The target was 8-oxo-dGTP diphosphatase from Pseudomonadota.

Target sequence: MAVPETSLLVAVGVIQDSAGRVLVALRSERQHQGGLWEFPGGKVEKGETVREALCRELYEELGIKVEAAVPFKLLDYRYVDRRVLLDVWRVTRFTGEPTARESQPLEWRAVTDLNPDEFPAANRPIISALRSEELLDGQEGETVGLASGRDLTDTE

Starting binder: MKLIEILAEELYEEVEKRKGENPYGYRALRVLIAQFLIEAEDAPDDKVEQAAEVIRQNIDNIFKSKNPEEAQRRAQAALDQIRAILAQ

This is the structural model for those sequences.
């Protein structure tokens, strides 16, 4: 009997301060791949839009109210037993001060300080995209994601 | 392979052929197909077919979107139709 393929849609938030630093959260030591950093977000649940999931997750995790966000990246990962679509949004306006409401360490990090080895491989194309934006003032290369993952949002 | 998976793959293929036409429409349609998979996972085959047809009938309209907000609005309208079908 074959195990049915499951599909996940994950809302991910890129949140930047006025200095261009990006908010990242440390995964719990008790979770799979604990000790790695990640971008805030969570699974889209039945009955909500991606925007609703993003707003809910960022409020629950950080205590911020998202006022505006725009699409940033769409990443499609096809694993043996599931398909994961990461719908990455740039939060362009929010109210409130980010706080660790789930006891996860938070850090504002300069884009140049985002070390891909400190993040799950699935998050690395987000880092590459952020670095490409930063380096358009200075122009540099890019990084590739997980095995079957691909960037579906660019005309590159 | 389940019917929903077959129909989703057909929809992905149709949308992928038009990837270069409109990035807003492309993004919205990829998300809409993913939401269809989530919402209709356990639905009867006749509802799954009806839901997939809603997406198919909206592919052109969504690709004609002039900005991300319009694409999202049109995809949401299609998703609302899908949810109404599944609630019957």
């Amino acid at each position: 009997m074959a195990v049915p393929e499951t599909s996940l849609l994950v809302a991910v938030g890129v949140i930047q301060d006025s200095a261009g630093r990006v908010l990242v959260a440390l995964r719990s030591e008790r979770q799979h791949q604990g000790g790695l950093w990640e971008f805030p977000g969570g699974k889209v649940e039945k009955g909500e839009t991606v925007r609703e999931a993003l707003c809910r997750e960022l409020y629950e995790e950080l205590g911020i109210k998202v006022e505006a966000a725009v699409p940033f990246k769409l990443l499609d990962y096809r694993y043996v037993d599931r398909r994961v679509l990461l719908d990455v949004w740039r939060v362009t306006r929010f109210t409130g001060e980010p706080t660790a409401r789930e006891s996860q360490p938070l850090e504002w990090r300069a884009v140049t300080d985002l070390n891909p080895d400190e993040f799950p491989a699935a998050n690395r194309p987000i880092i590459s995209a952020l670095r490409s934006e930063e380096l358009l003032d200075g122009q540099e290369g890019e990084t590739v994601g997980l095995a079957s993952g691909r960037d579906l949002t660019d005309t590159e | 392979m389940k019917l929903i998976e077959i129909l989703a793959e057909e929809l992905y293929e149709e949308v992928e052929k038009r990837k270069g036409e409109n990035p807003y429409g492309y993004r919205a349609l990829r998300v809409l197909i993913a939401q269809f998979l989530i919402e209709a996972e356990d639905a009867p085959d006749d509802k799954v077919e009806q839901a997939a047809e809603v997406i198919r009938q909206n592919i052109d309209n969504i690709f004609k979107s002039k900005n991300p907000e319009e694409a999202q609005r049109r995809a949401q309208a299609a998703l609302d139709q899908i949810r109404a079908i599944l609630a019957q």

All structures and binding effects described here were predicted from computer models of the interface, and none was measured.

R27M underperformed the starting design in silico. In helix 2 of the binder, Arg27 had formed a salt bridge with target Asp87, lain against target Pro71 and Leu74, and hydrogen-bonded to the target backbone at Lys73 and Val88. The variant could not be placed reliably, perhaps because methionine offers length but no hydrogen-bond donor.

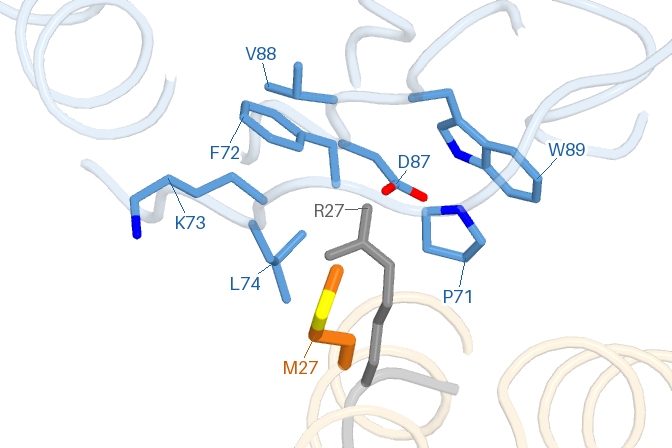
R27M near target Pro71, Leu74 and Asp87, with the old side chain in gray, the new one in orange and target residues in blue. In every panel, a dashed line is a polar contact in that particular model; some don't hold up in repeat predictions, and the text doesn't count them.

K19F+R30H performed about as well as the start and was not kept. Binder Lys19, in helix 1, had no stable partner, and phenylalanine only grazed target Thr155. In helix 2, Arg30 had touched target Leu74 and paired with Asp76, while lying near the like-charged target Arg83. Histidine met target Leu152 instead. The effects of the two substitutions could not be separated.

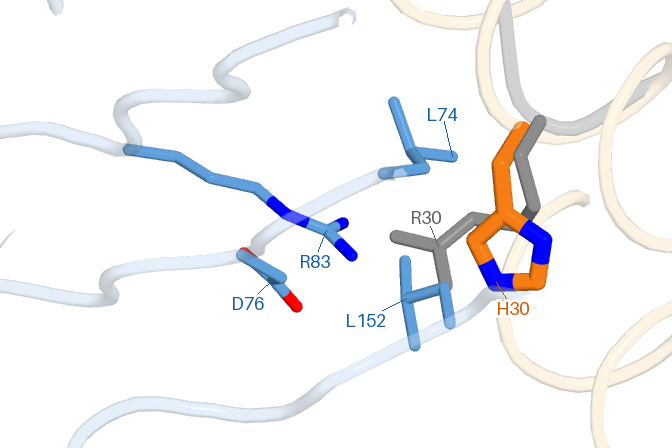
R30H with target Leu74, Asp76, Arg83 and Leu152.

K19L underperformed the starting design. Its model gave no dependable binding arrangement, although binder Lys19 had made no lasting contact with the target. The contacts did not explain this result.

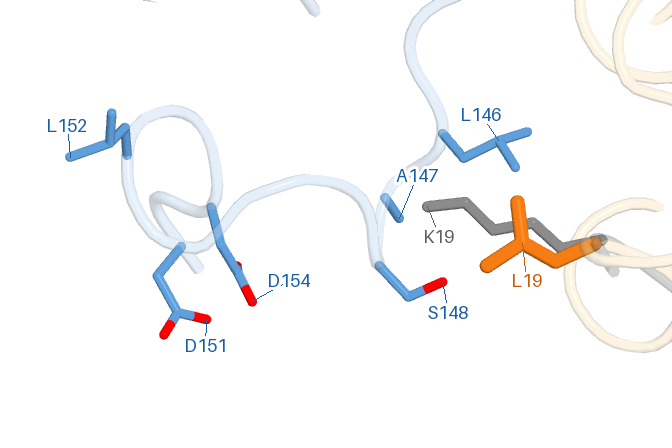
K19L with target Leu146, Asp151, Leu152 and Asp154.

With E39D, predicted performance was essentially unchanged, and the start remained the current lead. The shorter acid in binder helix 2 kept the hydrogen bond to the backbone of target Gly47 but no longer rested against target Lys46, suggesting that this packing mattered little.

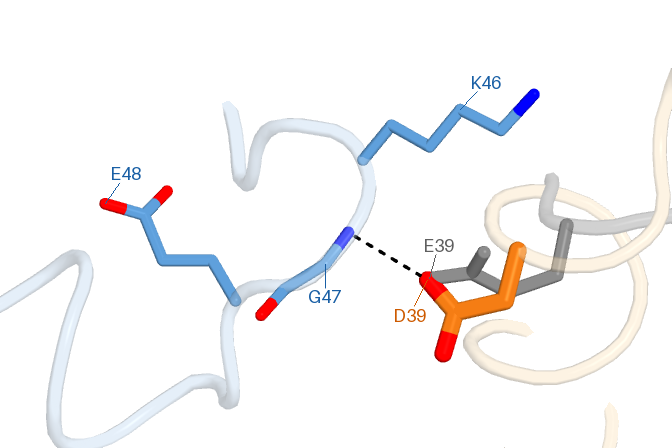
E39D beside target Lys46, Gly47 and Glu48.

E5Y outperformed the start by a wide margin in silico and became the current lead. Binder Glu5, in helix 1, had only brushed the target's own Glu5. Tyrosine lay against target Glu5 and Thr6 and hydrogen-bonded to the backbone of the former. A neutral ring with a hydroxyl probably suited this spot better than an acid facing another acid. Elsewhere, binder Ile38 gained contact with target Val44, while binder Arg83 lost its packing against target Gly47.

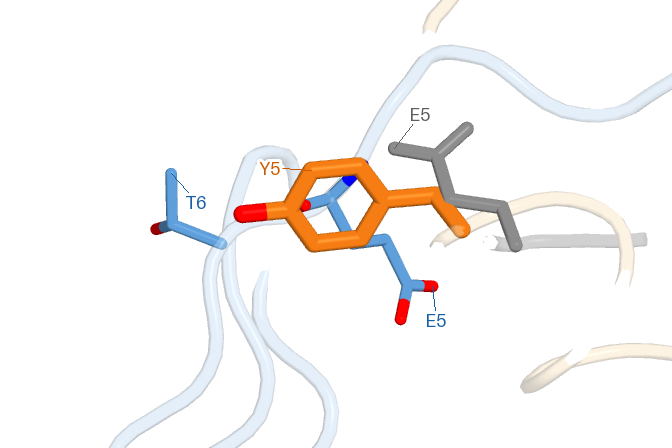
E5Y beside target Glu5 and Thr6.

R27E greatly underperformed the current lead, and no trustworthy placement emerged. Binder Arg27 had covered target Pro71 and Leu74 while pairing with Asp87. Reversing its charge likely turned that attraction into repulsion.

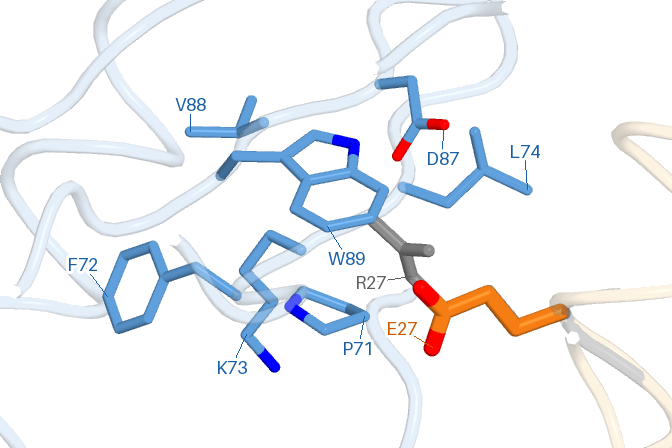
R27E laid onto the earlier design's pose, near target Pro71, Leu74 and Asp87.

P68H+Q72E strongly outperformed the current lead in silico, and both substitutions, in binder helix 4, were carried forward. Pro68 had lacked a steady partner, whereas histidine settled against target Pro71. Gln72 had skimmed target Pro71 and Trp89, whereas glutamate formed a salt bridge with target Arg51. The added packing, the charge pairing or both could have supplied the gain.

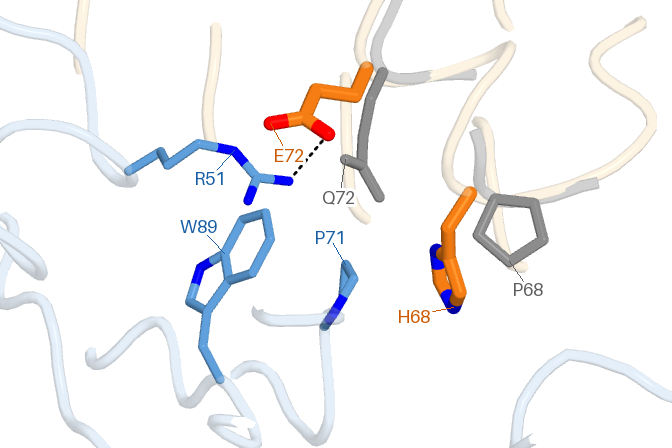
P68H+Q72E with target Arg51, Pro71 and Trp89.

The R30E+E72P variant underperformed by a large margin. Binder Glu30 still touched target Leu74 and paired with target Arg83, but now faced the like charge of target Asp76. Binder Pro72 gave up the salt bridge to target Arg51 and may have distorted helix 4, since proline lacks a backbone amide hydrogen. Helix 1 also lost contacts, including that of Tyr5 with target Thr6. Neither substitution could be blamed alone.

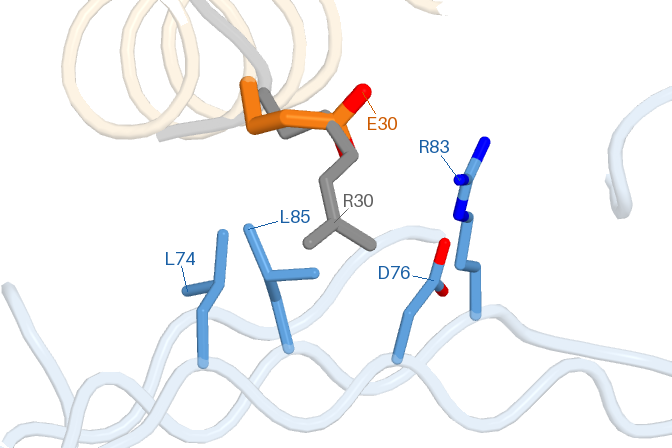
R30E among target Leu74, Asp76, Arg83 and Leu85.

I6N heavily underperformed the current lead. Ile6, in binder helix 1, had made only glancing contact with target Val3, and asparagine made no steady contact. Binder Ile38 lost target Val44, while binder Gln35 gained target Leu9. These small shifts hardly explained the drop, though a polar residue with low helix propensity may have unsettled the binder itself.

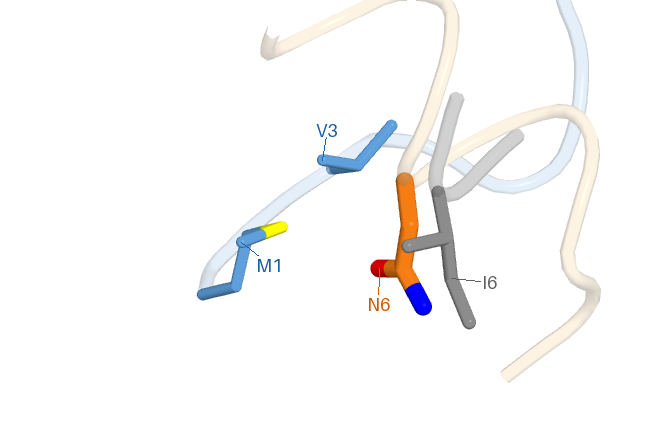
I6N near target Met1 and Val3.

V31K also underperformed severely in silico. Val31, in binder helix 2, had rested on target Leu74, and the lysine variant found no convincing position on the target. A long, charged side chain was probably hard to accommodate where a compact hydrophobic one had fitted.

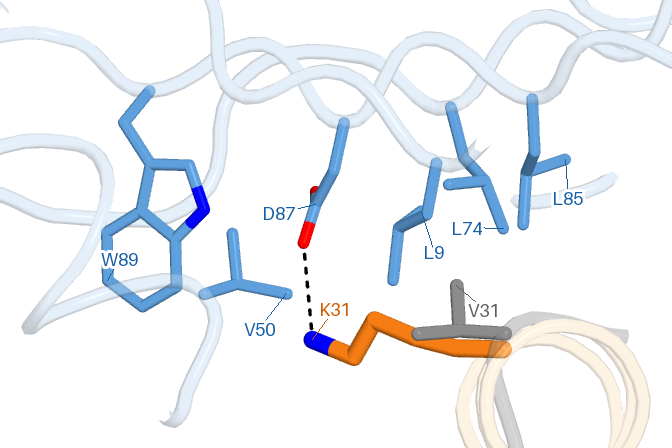
V31K with target Leu9, Leu74, Leu85 and Asp87.

H68Q underperformed the current lead. Glutamine at binder position 68 touched target Pro71 just as histidine had, so the contacts gave no clear cause. A flat ring may fit against proline better than a flexible amide does.

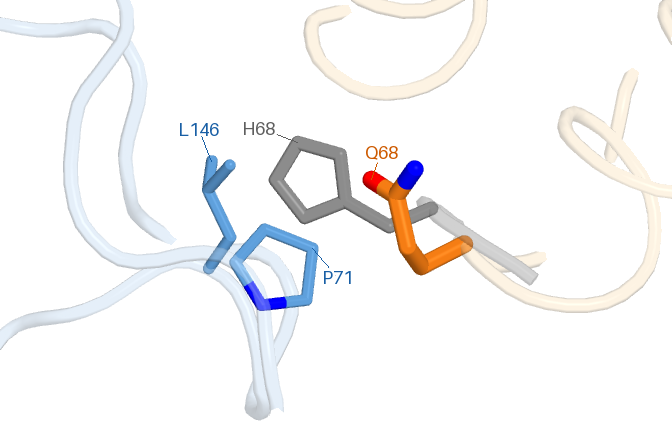
H68Q near target Pro71 and Leu146.

Together, E39Q+E72V underperformed by a wide margin. Binder Gln39 hydrogen-bonded to the target backbone at Gly47 and Glu48 but left target Lys46. Binder Val72 exchanged the salt bridge with target Arg51 for nonpolar contact with Pro71 and Trp89. Binder Glu9 also lost its pairing with target Arg78, although binder Arg27 and Arg83 gained hydrogen bonds to the target backbone. Removing both acids near basic target residues may have been costly, but their shares were unresolved.

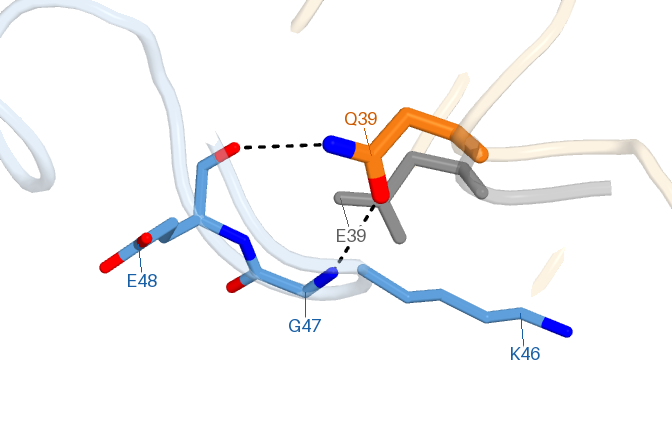
E39Q beside target Lys46, Gly47 and Glu48.

R30M outperformed the current lead in silico and replaced it. Methionine gave up the salt bridge with target Asp76, kept target Leu74 and reached target Leu85. With both Asp76 and Arg83 of the target nearby, either charge at this position risked repulsion, which a neutral side chain presumably avoided. Binder Glu16 also gained a salt bridge with target Arg83, despite approaching Asp76, and binder Val31 lost contact with target Leu74.

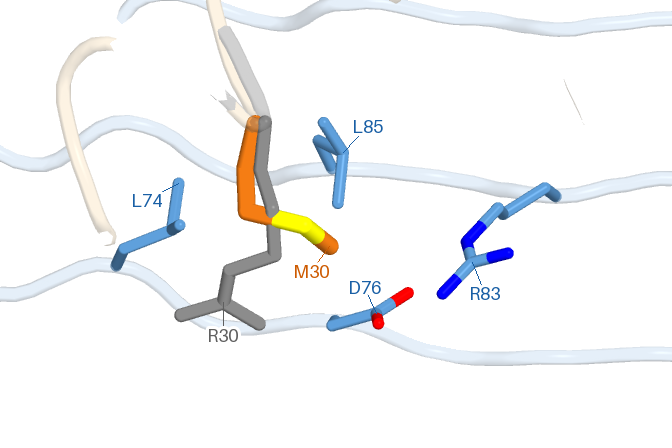
R30M among target Leu74, Asp76, Arg83 and Leu85.

R27Y+E72V came out roughly level with the current lead and was not adopted. Binder Tyr27 replaced the salt bridge to target Asp87 with a hydrogen bond, bonded to the target backbone at Lys73 and Val88, and spread across Pro71, Lys73 and Leu74. Binder Val72 lost target Arg51 and scarcely reached Pro71. Position 27 therefore seemed to need bulk and hydrogen-bond donation more than charge, although a gain there could have masked a loss at position 72.

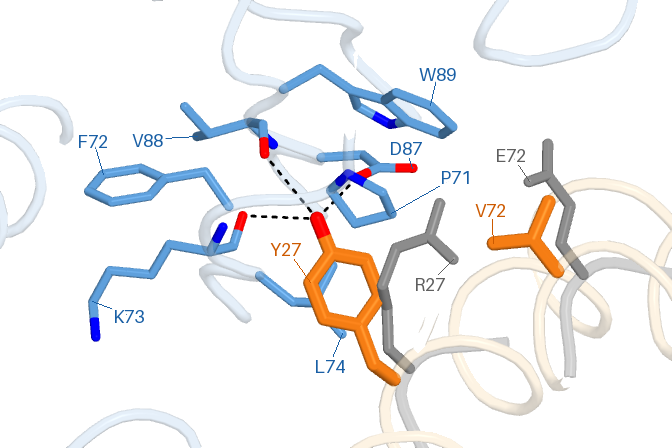
R27Y+E72V with target Pro71, Lys73, Leu74, Asp87 and Val88.

I38W underperformed in silico. Like isoleucine, tryptophan in binder helix 2 contacted target Leu9, Val44 and Lys46, and it added hydrogen bonds with target Ser7 and Lys46. However, neighbouring binder Glu39 lost its bond to the backbone of target Gly47, and binder Val31 shifted from target Asp87 to Leu9. The larger ring may have disturbed the fit of the helix.

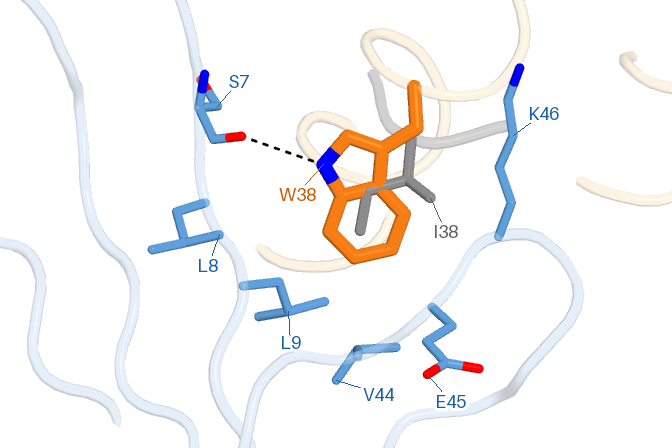
I38W with target Ser7, Leu9, Val44 and Lys46.

H68W roughly matched the current lead, so histidine stayed. Tryptophan kept the contact with target Pro71 and extended to target Val70 and Trp89 without predicted benefit. Taken with the glutamine result, this suggested that an aromatic ring mattered more than its size.

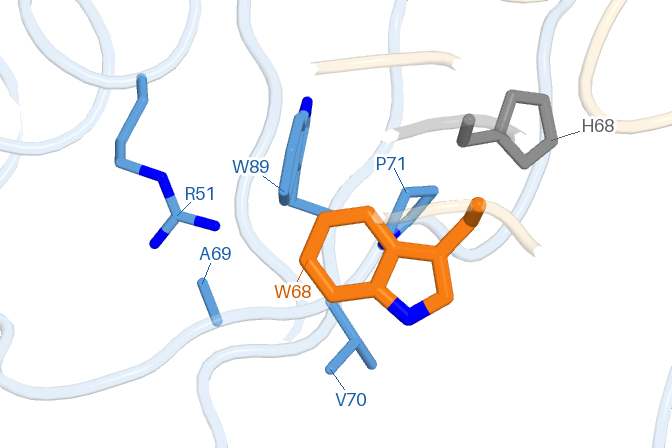
H68W near target Val70, Pro71 and Trp89.

R83S made no appreciable difference in silico and was not retained. Binder Arg83, in helix 4, had leaned on target Gly47, while serine had no persistent partner. That contact appeared dispensable.

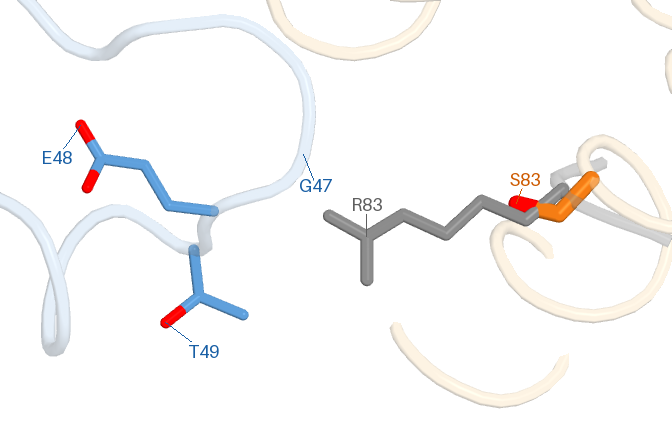
R83S near target Gly47, Glu48 and Thr49.

The best design of the series carried E5Y+R30M+P68H+Q72E. It far outperformed the start in silico, and its interface was predicted with confidence.

Final binder: MKLIYILAEELYEEVEKRKGENPYGYRALMVLIAQFLIEAEDAPDDKVEQAAEVIRQNIDNIFKSKNHEEAERRAQAALDQIRAILAQ

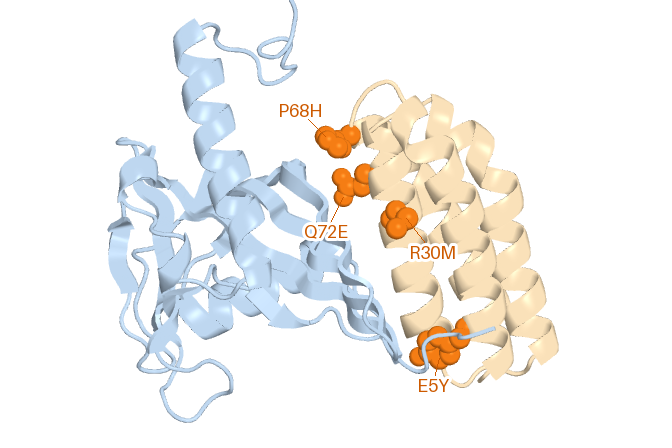
The whole final complex, with the target in pale blue, the binder in pale orange and side chains that differ from the start as orange spheres.

The predictions favored a binder whose helix 2 laid moderately sized hydrophobic side chains along the target's strands: Met30 against target Leu74 and Leu85, Ala34 and Ile38 against target Leu9, and a compact Val31. Binder position 27 was best served by a large hydrogen-bond donor facing target Asp87, either arginine or possibly tyrosine. At binder position 39, either acid could reach the backbone of target Gly47.

In the flanking helices, the models favored binder Tyr5 against target Pro4, Glu5 and Thr6, an aromatic ring at position 68 against target Pro71, and probably Glu72 opposite target Arg51, though position 72 was never changed alone. Binder Glu9 and Glu16 complemented the target's basic Arg78 and Arg83 patch but were not varied. The predictions argued against methionine or glutamate at binder position 27, lysine at 31, tryptophan at 38 and glutamine at 68. They also disfavored asparagine at 6 and leucine at 19, even though those positions had little or no contact with the target.